This site poses a mostly greasy problem. A helix and neighbouring strands present leucine, isoleucine, valine and alanine side chains with little charge among them, so a binder must cover hydrophobic surface closely while satisfying the polar backbone of the strands. The target is acyl-coenzyme A thioesterase 13 from Mesangiospermae, possibly a single domain of it, and the binder is a nanobody. Every structure here is a computer model, and every binding outcome was estimated from predicted interfaces; nothing has been measured.

Target sequence: MKGIQVDLLEPDRIVCSFKVTPPLPPLLNGGNFMHGGATATLVDLIGSAAILTVGTPSFGVSVEINVSYLDSAYPGEEVEVEAKALRVGKAVGVASVELRKKKTGKIIAQGHHTKYLALASKL
Starting nanobody sequence: QVQLVESGGGLVQAGGSLRLSCAASGLTSSAKAVGWFRQAPGKEREFVAAILLEFLPVYADSVKGRFTISRDNSKNTQYLQMNSLKPEDTAVYYCAASKRLRGLSFHNFDYWGQGTQVTVSS

Predicted complex (target, then binder):
Amino acid sequence: MKGIQVDLLEPDRIVCSFKVTPPLPPLLNGGNFMHGGATATLVDLIGSAAILTVGTPSFGVSVEINVSYLDSAYPGEEVEVEAKALRVGKAVGVASVELRKKKTGKIIAQGHHTKYLALASKL
Amino acid sequence: QVQLVESGGGLVQAGGSLRLSCAASGLTSSAKAVGWFRQAPGKEREFVAAILLEFLPVYADSVKGRFTISRDNSKNTQYLQMNSLKPEDTAVYYCAASKRLRGLSFHNFDYWGQGTQVTVSS
């Protein structure tokens, strides 16, 4: 995720981008494409950020994250990550996250992140 | 006590560069956003740039491509590199921090520095 930056920040929506970099040389013959673990991390983090832009009372905790891996992105390609807060209530926030190749718009992955937001309310 | 201390402001000609620094003390790793606001005379404080969740930079549209925010965790210091400066960038620049990520308006930031003046002449 090195070099990730926010391209758009609106209420309930965040768009980020980064360039795919190769893995470090000492690693195994890891793929010459973006690792699925990195994709799941982006759904986690950028999904959280989208929910939090609504002005929630707390950071919350993740209760469910899902990811569908639809295609690969290769070193040198730019990836766009768009997260939308689908619903943010007092207790629960839900975001969708979509990863696309920035140049073509081809979808790489889709996911959702559900957070429980009411932990601080018992204070 | 949380303290934020800005430095690096000054006078520079249009097209020039400055680097602002914000040294934090008393701010734990629990800070969710650390960034910069600015206030020109007669205007409200406006968002400039921040790092969210310690890794995710965000920029106001007016500074994208010209300003770069970065952080040195070993010194608990963040930097705003300002390139291609314009007279409309003239303002007092404030470092700000929040322990919660709620939004990017100045009302969402809990801790503030005293500000450093940046003046960009034609």
């Amino acid at each position: 995720m090195k070099g990730i930056q926010v391209d758009l920040l609106e209420p309930d929506r965040i768009v980020c981008s980064f360039k795919v970099t190769p893995p470090l040389p000492p690693l195994l013959n890891g793929g010459n494409f973006m690792h699925g673990g990195a994709t799941a991390t982006l759904v986690d983090l950028i999904g959280s950020a989208a929910i939090l832009t609504v002005g929630t009372p707390s950071f919350g905790v993740s209760v469910e994250i899902n990811v569908s891996y639809l295609d690969s992105a290769y070193p040198g390609e730019e990836v766009e990550v768009e997260a939308k807060a689908l619903r943010v209530g007092k207790a629960v926030g839900v975001a969708s996250v979509e990863l696309r190749k920035k140049k073509t718009g081809k979808i790489i992955a889709q996911g959702h992140h559900t957070k429980y937001l009411a932990l601080a309310s018992k204070l | 006590q949380v303290q934020l201390v800005e430095s690096g402001g000054g006078l520079v000609q249009a097209g020039g560069s400055l680097r602002l620094s914000c040294a934090a003390s008393g701010l734990t790793s629990s800070a969710k956003a650390v960034g910069w606001f600015r206030q020109a005379p007669g205007k409200e404080r406006e968002f400039v740039a921040a790092i969210l969740l310690e890794f995710l930079p965000v920029y106001a549209d007016s500074v994208k491509g010209r300003f770069t925010i970065s952080r040195d965790n070993s010194k608990n210091t963040q930097y705003l590199q300002m390139n291609s400066l314009k007279p409309e960038d003239t303002a007092v620049y404030y470092c700000a921090a929040s322990k919660r990520l709620r939004g990017l308006s100045f009302h969402n930031f809990d801790y503030w520095g005293q500000g450093t003046q940046v003046t960009v002449s034609s």

Residues are numbered sequentially along each chain, not by an antibody scheme. In the starting model, the nanobody's second loop (CDR2) lay over the target's strands and helix: Phe55 on Leu45, Leu56 among Ile4, Val6, Cys16 and Ile46, and Pro57 and Val58 near Val6. From the third loop (CDR3), Leu101 met Leu52 and Leu104 met Leu9. Each round was compared with the best design so far, and replacements were carried forward only if the prediction improved.

## Round 1: Leu52→Ile/Arg102→Met

Leu52, in CDR2, had no steady contact with the target, while Arg102, in CDR3, only grazed Thr53, Val54 and Gly55. Under Leu52→Ile/Arg102→Met, the interface was predicted to become far stronger, and both replacements were kept. Ile52 now lightly touched the target's Val6 and Leu9, and Met102 settled against Gly55. Added hydrophobic contact probably helped, but the two changes arrived together and such modest contacts do not account for the size of the gain.

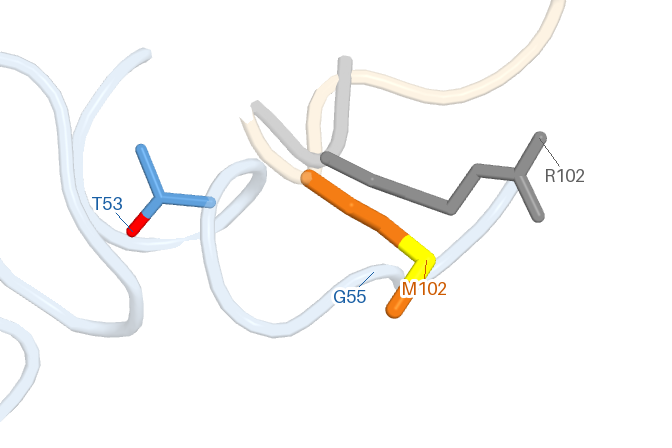
Arg102→Met near target residues Thr53 and Gly55, with the old side chain in gray, the new one in orange and the target in blue. Dashes in these pictures mark polar contacts in a single prediction; only those that persist from model to model count as bonds in the text.

## Round 2: Val58→Ala

Val58, near the end of CDR2, rested on the target's Val6. Against the target, the Val58→Ala variant was predicted to perform better than the best design so far, and Ala58 was carried forward. It still met Val6, now joined there by a firmer contact from Ile52, although Phe55 lost its contact with Ile46. The smaller side chain may have made room for its neighbour.

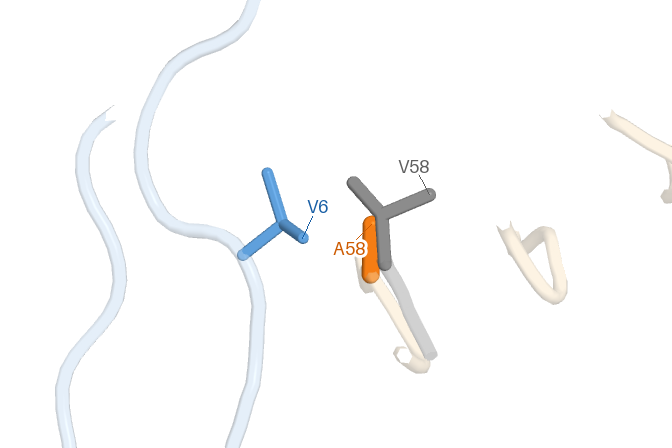
Val58→Ala beside target residue Val6.

## Round 3: Leu56→Met/Pro57→Thr

Leu56 sat among the target's Ile4, Val6, Cys16 and Ile46. Next to it, Pro57 touched Ile4 and Gln5, and its backbone hydrogen-bonded with that of Val6. With Leu56→Met/Pro57→Thr introduced, the modelled complex was tighter, and both replacements were kept. Met56 exchanged Cys16 for Ile14 while holding its other neighbours, Thr57 made backbone hydrogen bonds with both Ile4 and Val6, and Phe55 now reached Ile4 and Ile46. A long, flexible methionine plausibly suits this greasy pocket, though the pair's contributions cannot be separated.

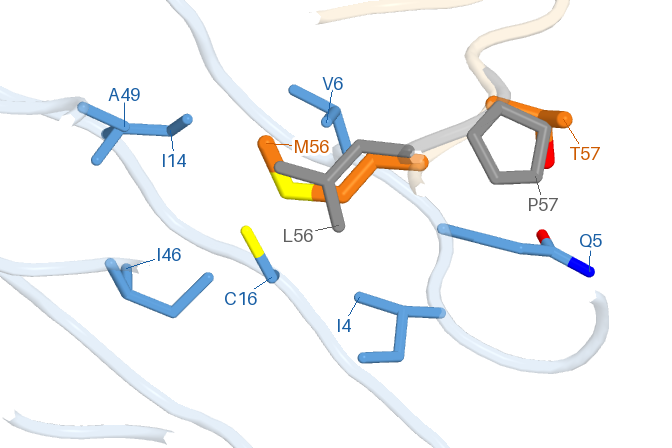
Leu56→Met and Pro57→Thr among target residues Ile4, Gln5, Val6, Ile14, Cys16, Ile46 and Ala49.

## Round 4: Glu54→Gly/Met102→Arg

Glu54, in CDR2, had no steady contact; Met102 lay against the target's Val54 and Gly55. The consequence of Glu54→Gly/Met102→Arg was that binding was predicted to hold, about level with the best design so far, which stayed unchanged. Gly54 also made no steady contact, while Arg102 spread light touches from Leu9, Glu10 and Pro11 to Thr53, Val54 and Gly55. Those scattered contacts may have made up for the lost methionine packing.

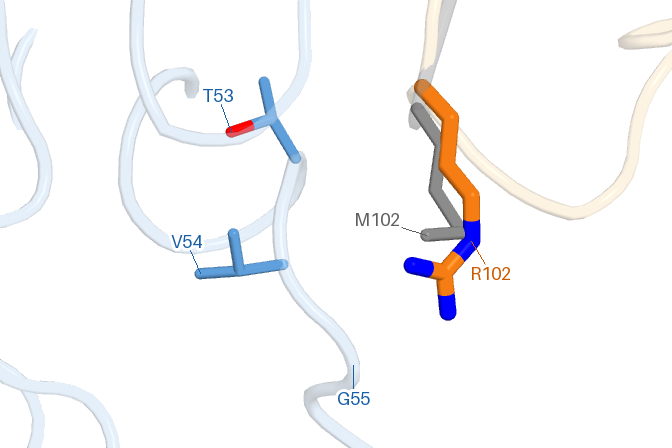
Met102→Arg near target residues Thr53, Val54 and Gly55.

## Round 5: Met56→Ile

Met56 was nestled among the target's Ile4, Val6, Ile14 and Ile46. Under Met56→Ile, the interface was predicted to become far weaker, so Met56 stayed. Ile56 kept only Val6 and Ile46. Thr57's side chain gained a hydrogen bond to the backbone of Ile4, Ala58 met Val6 and Leu101 met Ala49, but Ile52 lost Val6. As this was a single replacement, the predicted loss belongs to it: isoleucine is hydrophobic too, but probably too short to fill the same space.

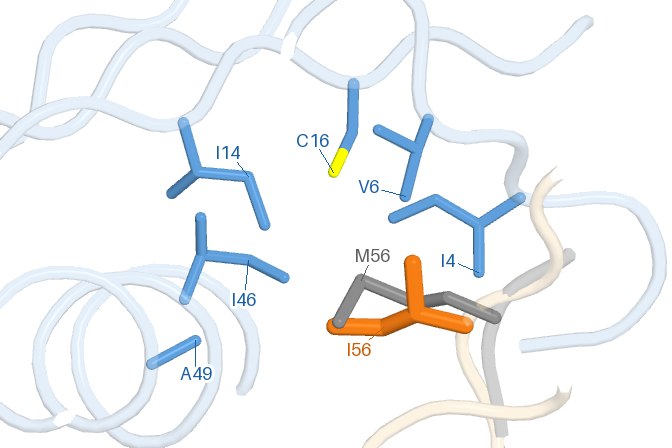
Met56→Ile among target residues Ile4, Val6, Ile14, Cys16, Ile46 and Ala49.

## Round 6: Thr57→Tyr

Thr57 contributed through its backbone, hydrogen-bonded with the target's Ile4 and Val6. Against the target, the Thr57→Tyr variant was predicted to perform on par with the best design so far, which was retained. Tyr57 preserved both backbone bonds and laid its ring on Lys2. Arg100's side chain gained a hydrogen bond to the backbone of Gly55, and Leu101 a backbone bond with Thr53, but Met56 lost Ile46 and Leu104 lost Leu9. These gains and losses probably offset one another.

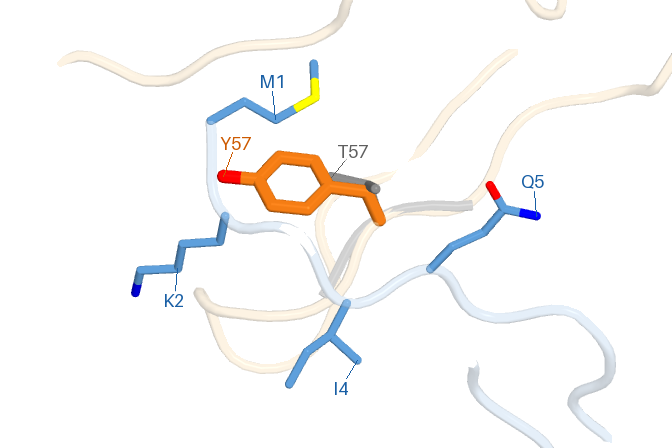
Thr57→Tyr near target residues Met1, Lys2, Ile4 and Gln5.

## Round 7: Arg100→Ser/Leu101→Phe

In CDR3, Arg100 brushed the target's Gly55, while Leu101 rested on Leu9 and Thr53. With Arg100→Ser/Leu101→Phe introduced, the modelled complex was far weaker, and neither replacement was kept. Ser100 made no steady contact, though Phe101 held the same two neighbours. Thr57's side chain gained a hydrogen bond to the backbone of Ile4, and Lys32 lost Leu52. The larger aromatic ring may have fitted poorly, but the contacts do not explain so large a loss or divide it between the two changes.

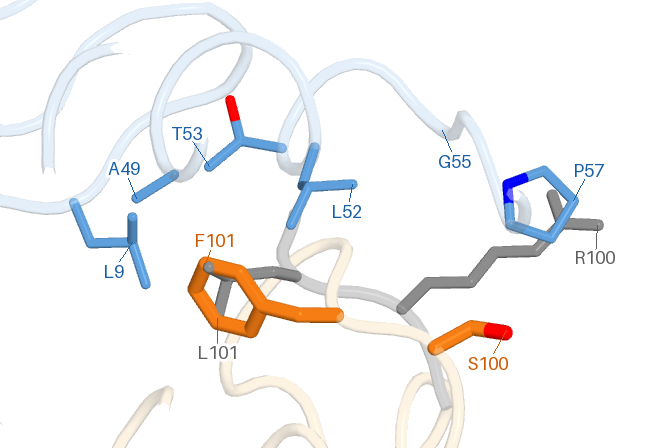
Arg100→Ser and Leu101→Phe near target residues Leu9, Ala49, Leu52, Thr53, Gly55 and Pro57.

## Round 8: Lys32→Leu/Met102→Arg

Lys32, in the first loop (CDR1), lay along the target's Leu52, and Met102 covered Val54 and Gly55. For Lys32→Leu/Met102→Arg, binding was predicted to hold, and the best design so far remained in place. Leu32 lost its steady contact, while Arg102 lay on Pro11 and its side chain hydrogen-bonded to the backbones of Thr53 and Val54. That polar anchoring may have compensated for the contacts given up.

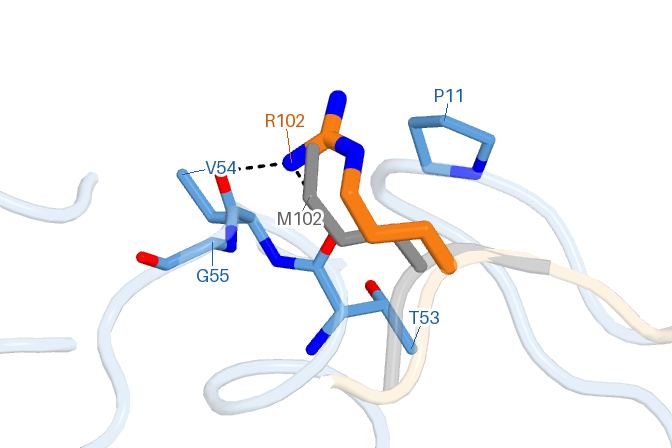
Met102→Arg near target residues Pro11, Thr53, Val54 and Gly55.

## Round 9: Ile52→Trp/Leu101→Gly

Ile52 sat on the target's Val6, and Leu101 on Leu9 and Thr53. Under Ile52→Trp/Leu101→Gly, the interface was predicted to become far weaker, and the pair was dropped. Trp52 covered both Val6 and Leu9, but Gly101 merely brushed Leu52. Met56 gave up Ile4 and Ile14 for Ala49, which Met102 also reached; Lys32 lost Leu52, while Thr57's side chain bonded to the backbone of Ile4. Glycine's lack of a side chain probably left a gap, although the tryptophan could share the blame.

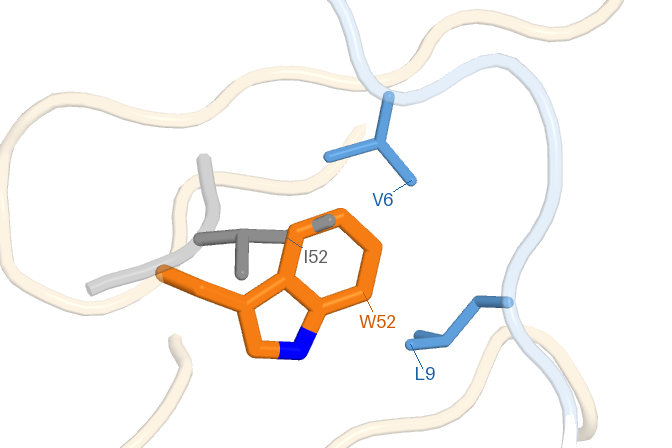
Ile52→Trp near target residues Val6 and Leu9.

## Round 10: Glu54→His

Glu54 still had no steady contact with the target. Against the target, the Glu54→His variant was predicted to perform about on par with the best design so far, which was left as it was. His54 made no steady contact either. A side chain that stays clear of the surface probably has little influence on it, whether acidic or aromatic.

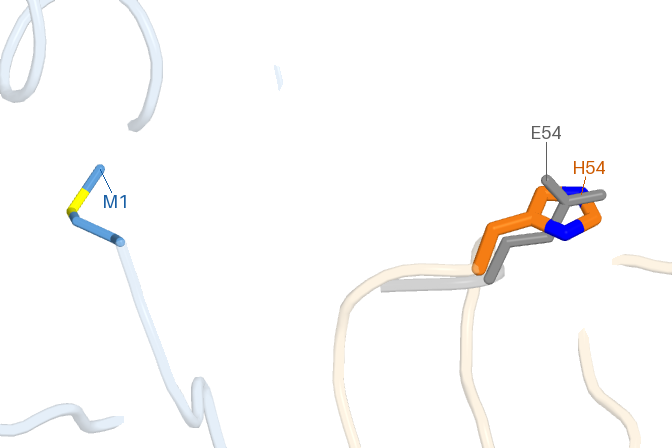
Glu54→His near target residue Met1.

## Round 11: Phe55→Ile/Gly103→Ile

Phe55, in CDR2, covered the target's Ile4, Leu45 and Ile46, while Gly103, in CDR3, lightly touched Leu9. With Phe55→Ile/Gly103→Ile introduced, the modelled complex was far weaker, and both replacements were set aside. Ile55 kept only Leu45. Ile103 found Pro11 and Leu101 gained Ala49, but Leu53 lost Leu52. Losing the broad phenylalanine ring probably uncovered hydrophobic surface, though Ile103 may also have contributed.

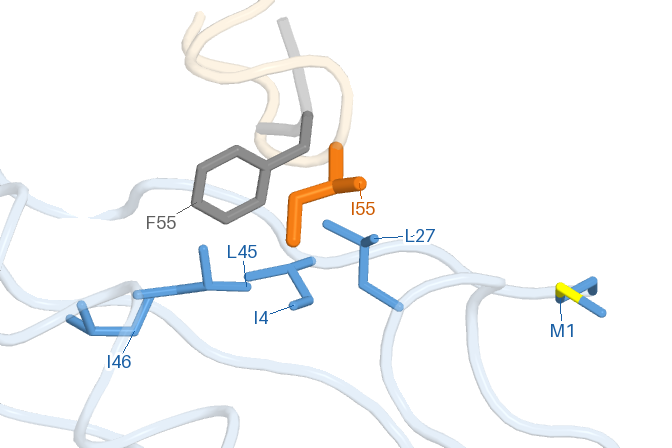
Phe55→Ile near target residues Met1, Ile4, Leu27, Leu45 and Ile46.

## Round 12: Leu53→Ile/Glu54→Val

Leu53 packed against the target helix at Ala49 and Leu52, beside the unengaged Glu54. The consequence of Leu53→Ile/Glu54→Val was a predicted worsening of binding, so the best design so far was kept. Ile53 retained Ala49 but lost Leu52, and Val54 made no steady contact. The lost leucine contact is the likelier reason, but the round did not isolate it.

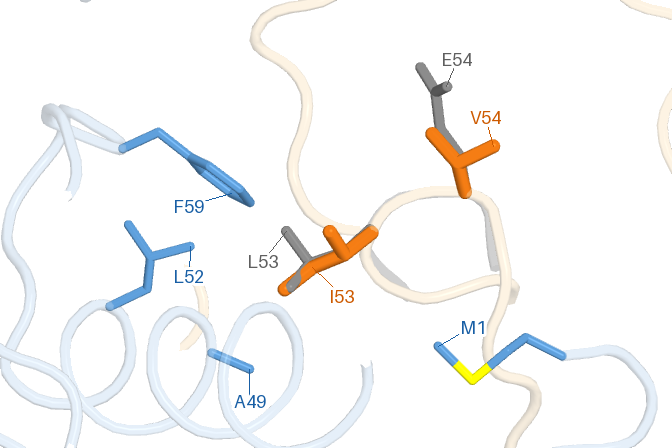
Leu53→Ile and Glu54→Val near target residues Met1, Ala49, Leu52 and Phe59.

## Round 13: Phe55→Trp/Thr57→Gly

Phe55 spanned the target's Ile4, Leu45 and Ile46, while Thr57 held its backbone bonds with Ile4 and Val6. Under Phe55→Trp/Thr57→Gly, the interface was predicted to become weaker, and neither replacement was retained. Trp55 nevertheless kept all three neighbours and Gly57 both bonds; the only recorded loss was Met56's contact with Ile14. Tryptophan's extra bulk may have disturbed the packing, but the contacts explain little here.

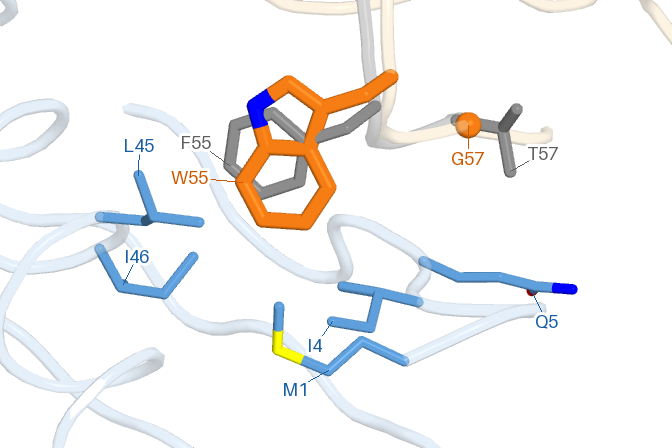
Phe55→Trp and Thr57→Gly near target residues Met1, Ile4, Gln5, Leu45 and Ile46.

## Round 14: Met102→Lys/Gly103→Glu

Met102 lay on the target's Val54 and Gly55, and Gly103 grazed Leu9. Against the target, the Met102→Lys/Gly103→Glu variant was predicted to perform about on par with the best design so far, which did not change. Lys102 touched Leu9 only lightly, Glu103 lay against Glu10 and Pro11, and Leu101 gained Ala49. New contacts probably balanced those lost, despite the like charges of Glu103 and Glu10.

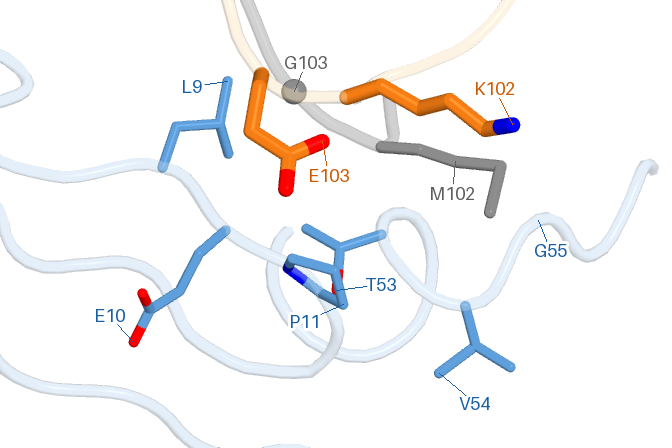
Met102→Lys and Gly103→Glu near target residues Leu9, Glu10, Pro11, Thr53, Val54 and Gly55.

## Round 15: Phe55→Leu/Leu101→Pro

Phe55 covered the target's Ile4, Leu45 and Ile46; Leu101 covered Leu9 and Thr53. With Phe55→Leu/Leu101→Pro introduced, the modelled complex was far weaker, and the pair was rejected. Leu55 kept only Ile4, and Pro101 moved to Leu52. Met56 gained Cys16 and Thr57's side chain bonded to the backbone of Ile4, but Lys32 lost Leu52. Reduced hydrophobic coverage at both positions probably mattered, in unknown proportions.

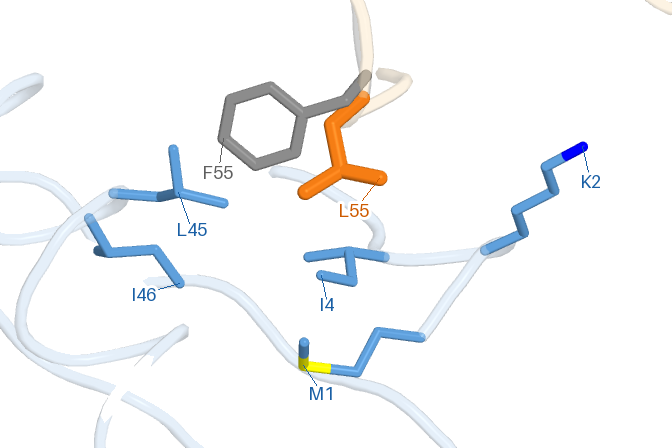
Phe55→Leu near target residues Met1, Lys2, Ile4, Leu45 and Ile46.

## Round 16: Ile52→Leu/Phe55→Gly

Ile52 rested on the target's Val6, and Phe55 on Ile4, Leu45 and Ile46. The consequence of Ile52→Leu/Phe55→Gly was a large predicted loss of binding, and the best design so far stood. Leu52 still met Val6, but Gly55 only skimmed Met1. Glu54 gained a backbone bond with Met1 and contact with Leu45, and Leu101 gained Ala49, while Met56 lost Ile14. Removing the aromatic side chain is the likelier cause, though not an isolated one.

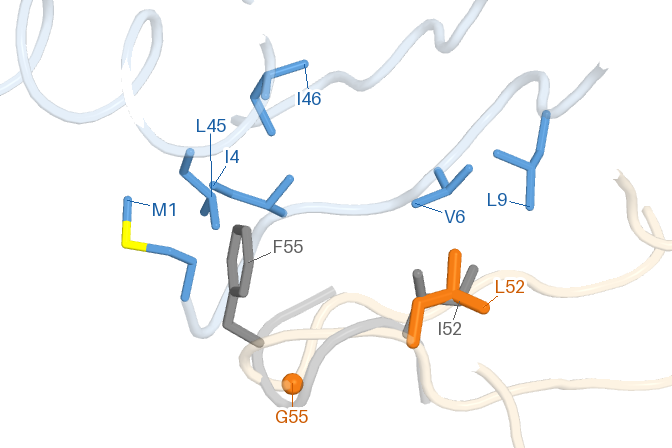
Ile52→Leu and Phe55→Gly near target residues Met1, Ile4, Val6, Leu9, Leu45 and Ile46.

## Round 17: Leu101→Ile/Leu104→Val

Both CDR3 leucines touched the target's Leu9, and Leu101 also met Thr53. Under Leu101→Ile/Leu104→Val, the interface was predicted to become far weaker, and both leucines were retained. Ile101 traded Leu9 for Ala49 and Leu52 while keeping Thr53, Val104 barely reached Leu9, and Met56 lost Ile46. Weaker coverage of Leu9 is a plausible reason, shared between the two replacements.

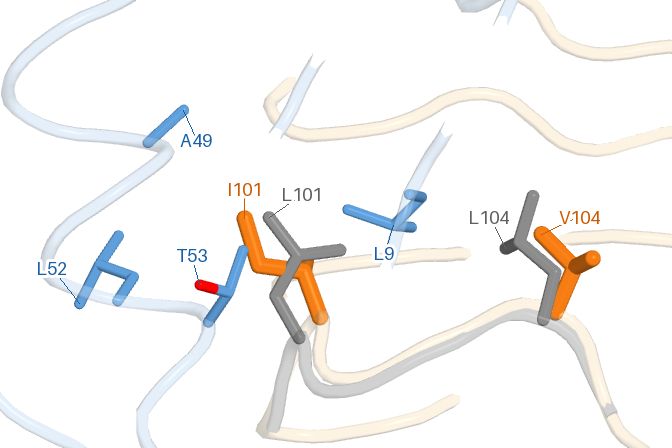
Leu101→Ile and Leu104→Val near target residues Leu9, Ala49, Leu52 and Thr53.

## Round 18: Leu53→Met/Phe55→Leu

Leu53 lay on the target's Ala49 and Leu52, and Phe55 on Ile4, Leu45 and Ile46. Against the target, the Leu53→Met/Phe55→Leu variant was predicted to perform worse than the best design so far, and was not adopted. Met53 kept its neighbours and added Phe59, but Leu55 made only light contact with Met1, Ile4 and Leu45. Met56 lost Ile46, and Leu101 exchanged Thr53 for Ala49. The smaller side chain at position 55 probably cost more than Met53 gained.

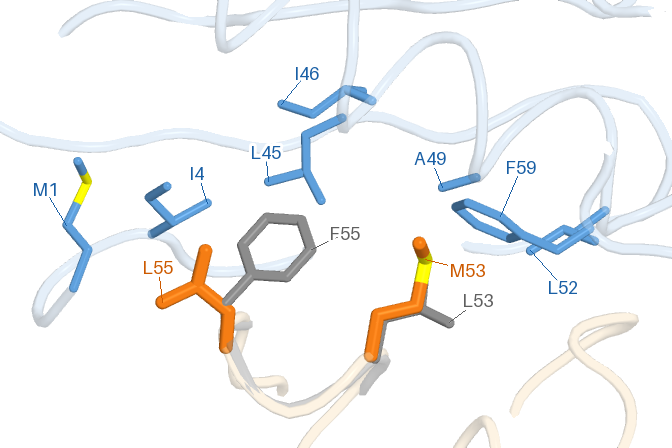
Leu53→Met and Phe55→Leu near target residues Met1, Ile4, Leu45, Ile46, Ala49, Leu52 and Phe59.

## The best design

The best design overall was the one reached in round 3, carrying Leu52→Ile, Leu56→Met, Pro57→Thr, Val58→Ala and Arg102→Met. It was predicted to bind far more strongly than the starting nanobody, through a confidently modelled interface.

Final nanobody sequence: QVQLVESGGGLVQAGGSLRLSCAASGLTSSAKAVGWFRQAPGKEREFVAAIILEFMTAYADSVKGRFTISRDNSKNTQYLQMNSLKPEDTAVYYCAASKRLMGLSFHNFDYWGQGTQVTVSS

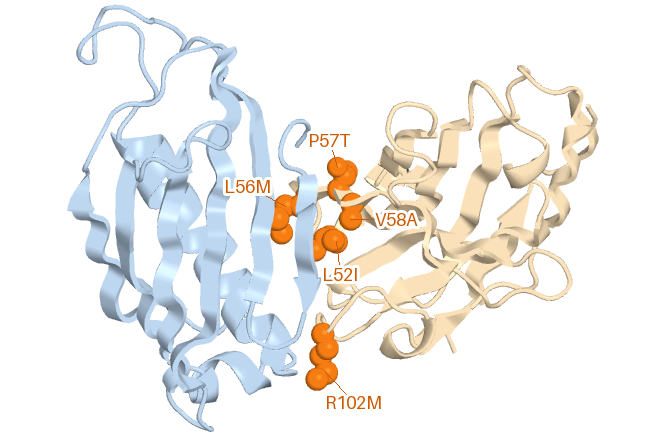
The whole final complex, with the target in pale blue, the binder in pale orange and the side chains that differ from the start as orange spheres.

## What this target wants from a binder

The predictions favor a CDR2 that covers the greasy surface closely. Position 56 gives the clearest lesson: a long, flexible methionine suits the space between Ile4, Val6, Ile14 and Ile46, and isoleucine alone was predicted to cost a great deal. Position 58 favors small alanine over valine. At position 55, phenylalanine is the safest choice; isoleucine, leucine, glycine and tryptophan all came out worse, though always alongside another change. Leu53 and Ile52 also look worth keeping, with the same caveat.

Position 57 works mainly through its backbone, paired with Ile4 and Val6. Threonine and tyrosine were predicted to serve equally well, while glycine was tested only beside a weaker partner change.

In CDR3, the predictions favor leucine at 101, facing Leu9 and Thr53. Phenylalanine, glycine, proline and isoleucine all accompanied large predicted losses, but never alone. Leu104 likewise seems best left in place. Position 102 is more forgiving: methionine, arginine and lysine came out about level in the later designs, so a hydrophobic side chain is not essential there. Position 54 tolerates glycine or histidine, and makes little contact in the best design.

What to avoid, then, is trimming or reshaping the hydrophobic side chains that cover Ile4, Leu9 and the helix from Leu45 to Leu52. Bulk alone is no remedy, since larger aromatic replacements could keep their contacts and still be predicted to bind less well.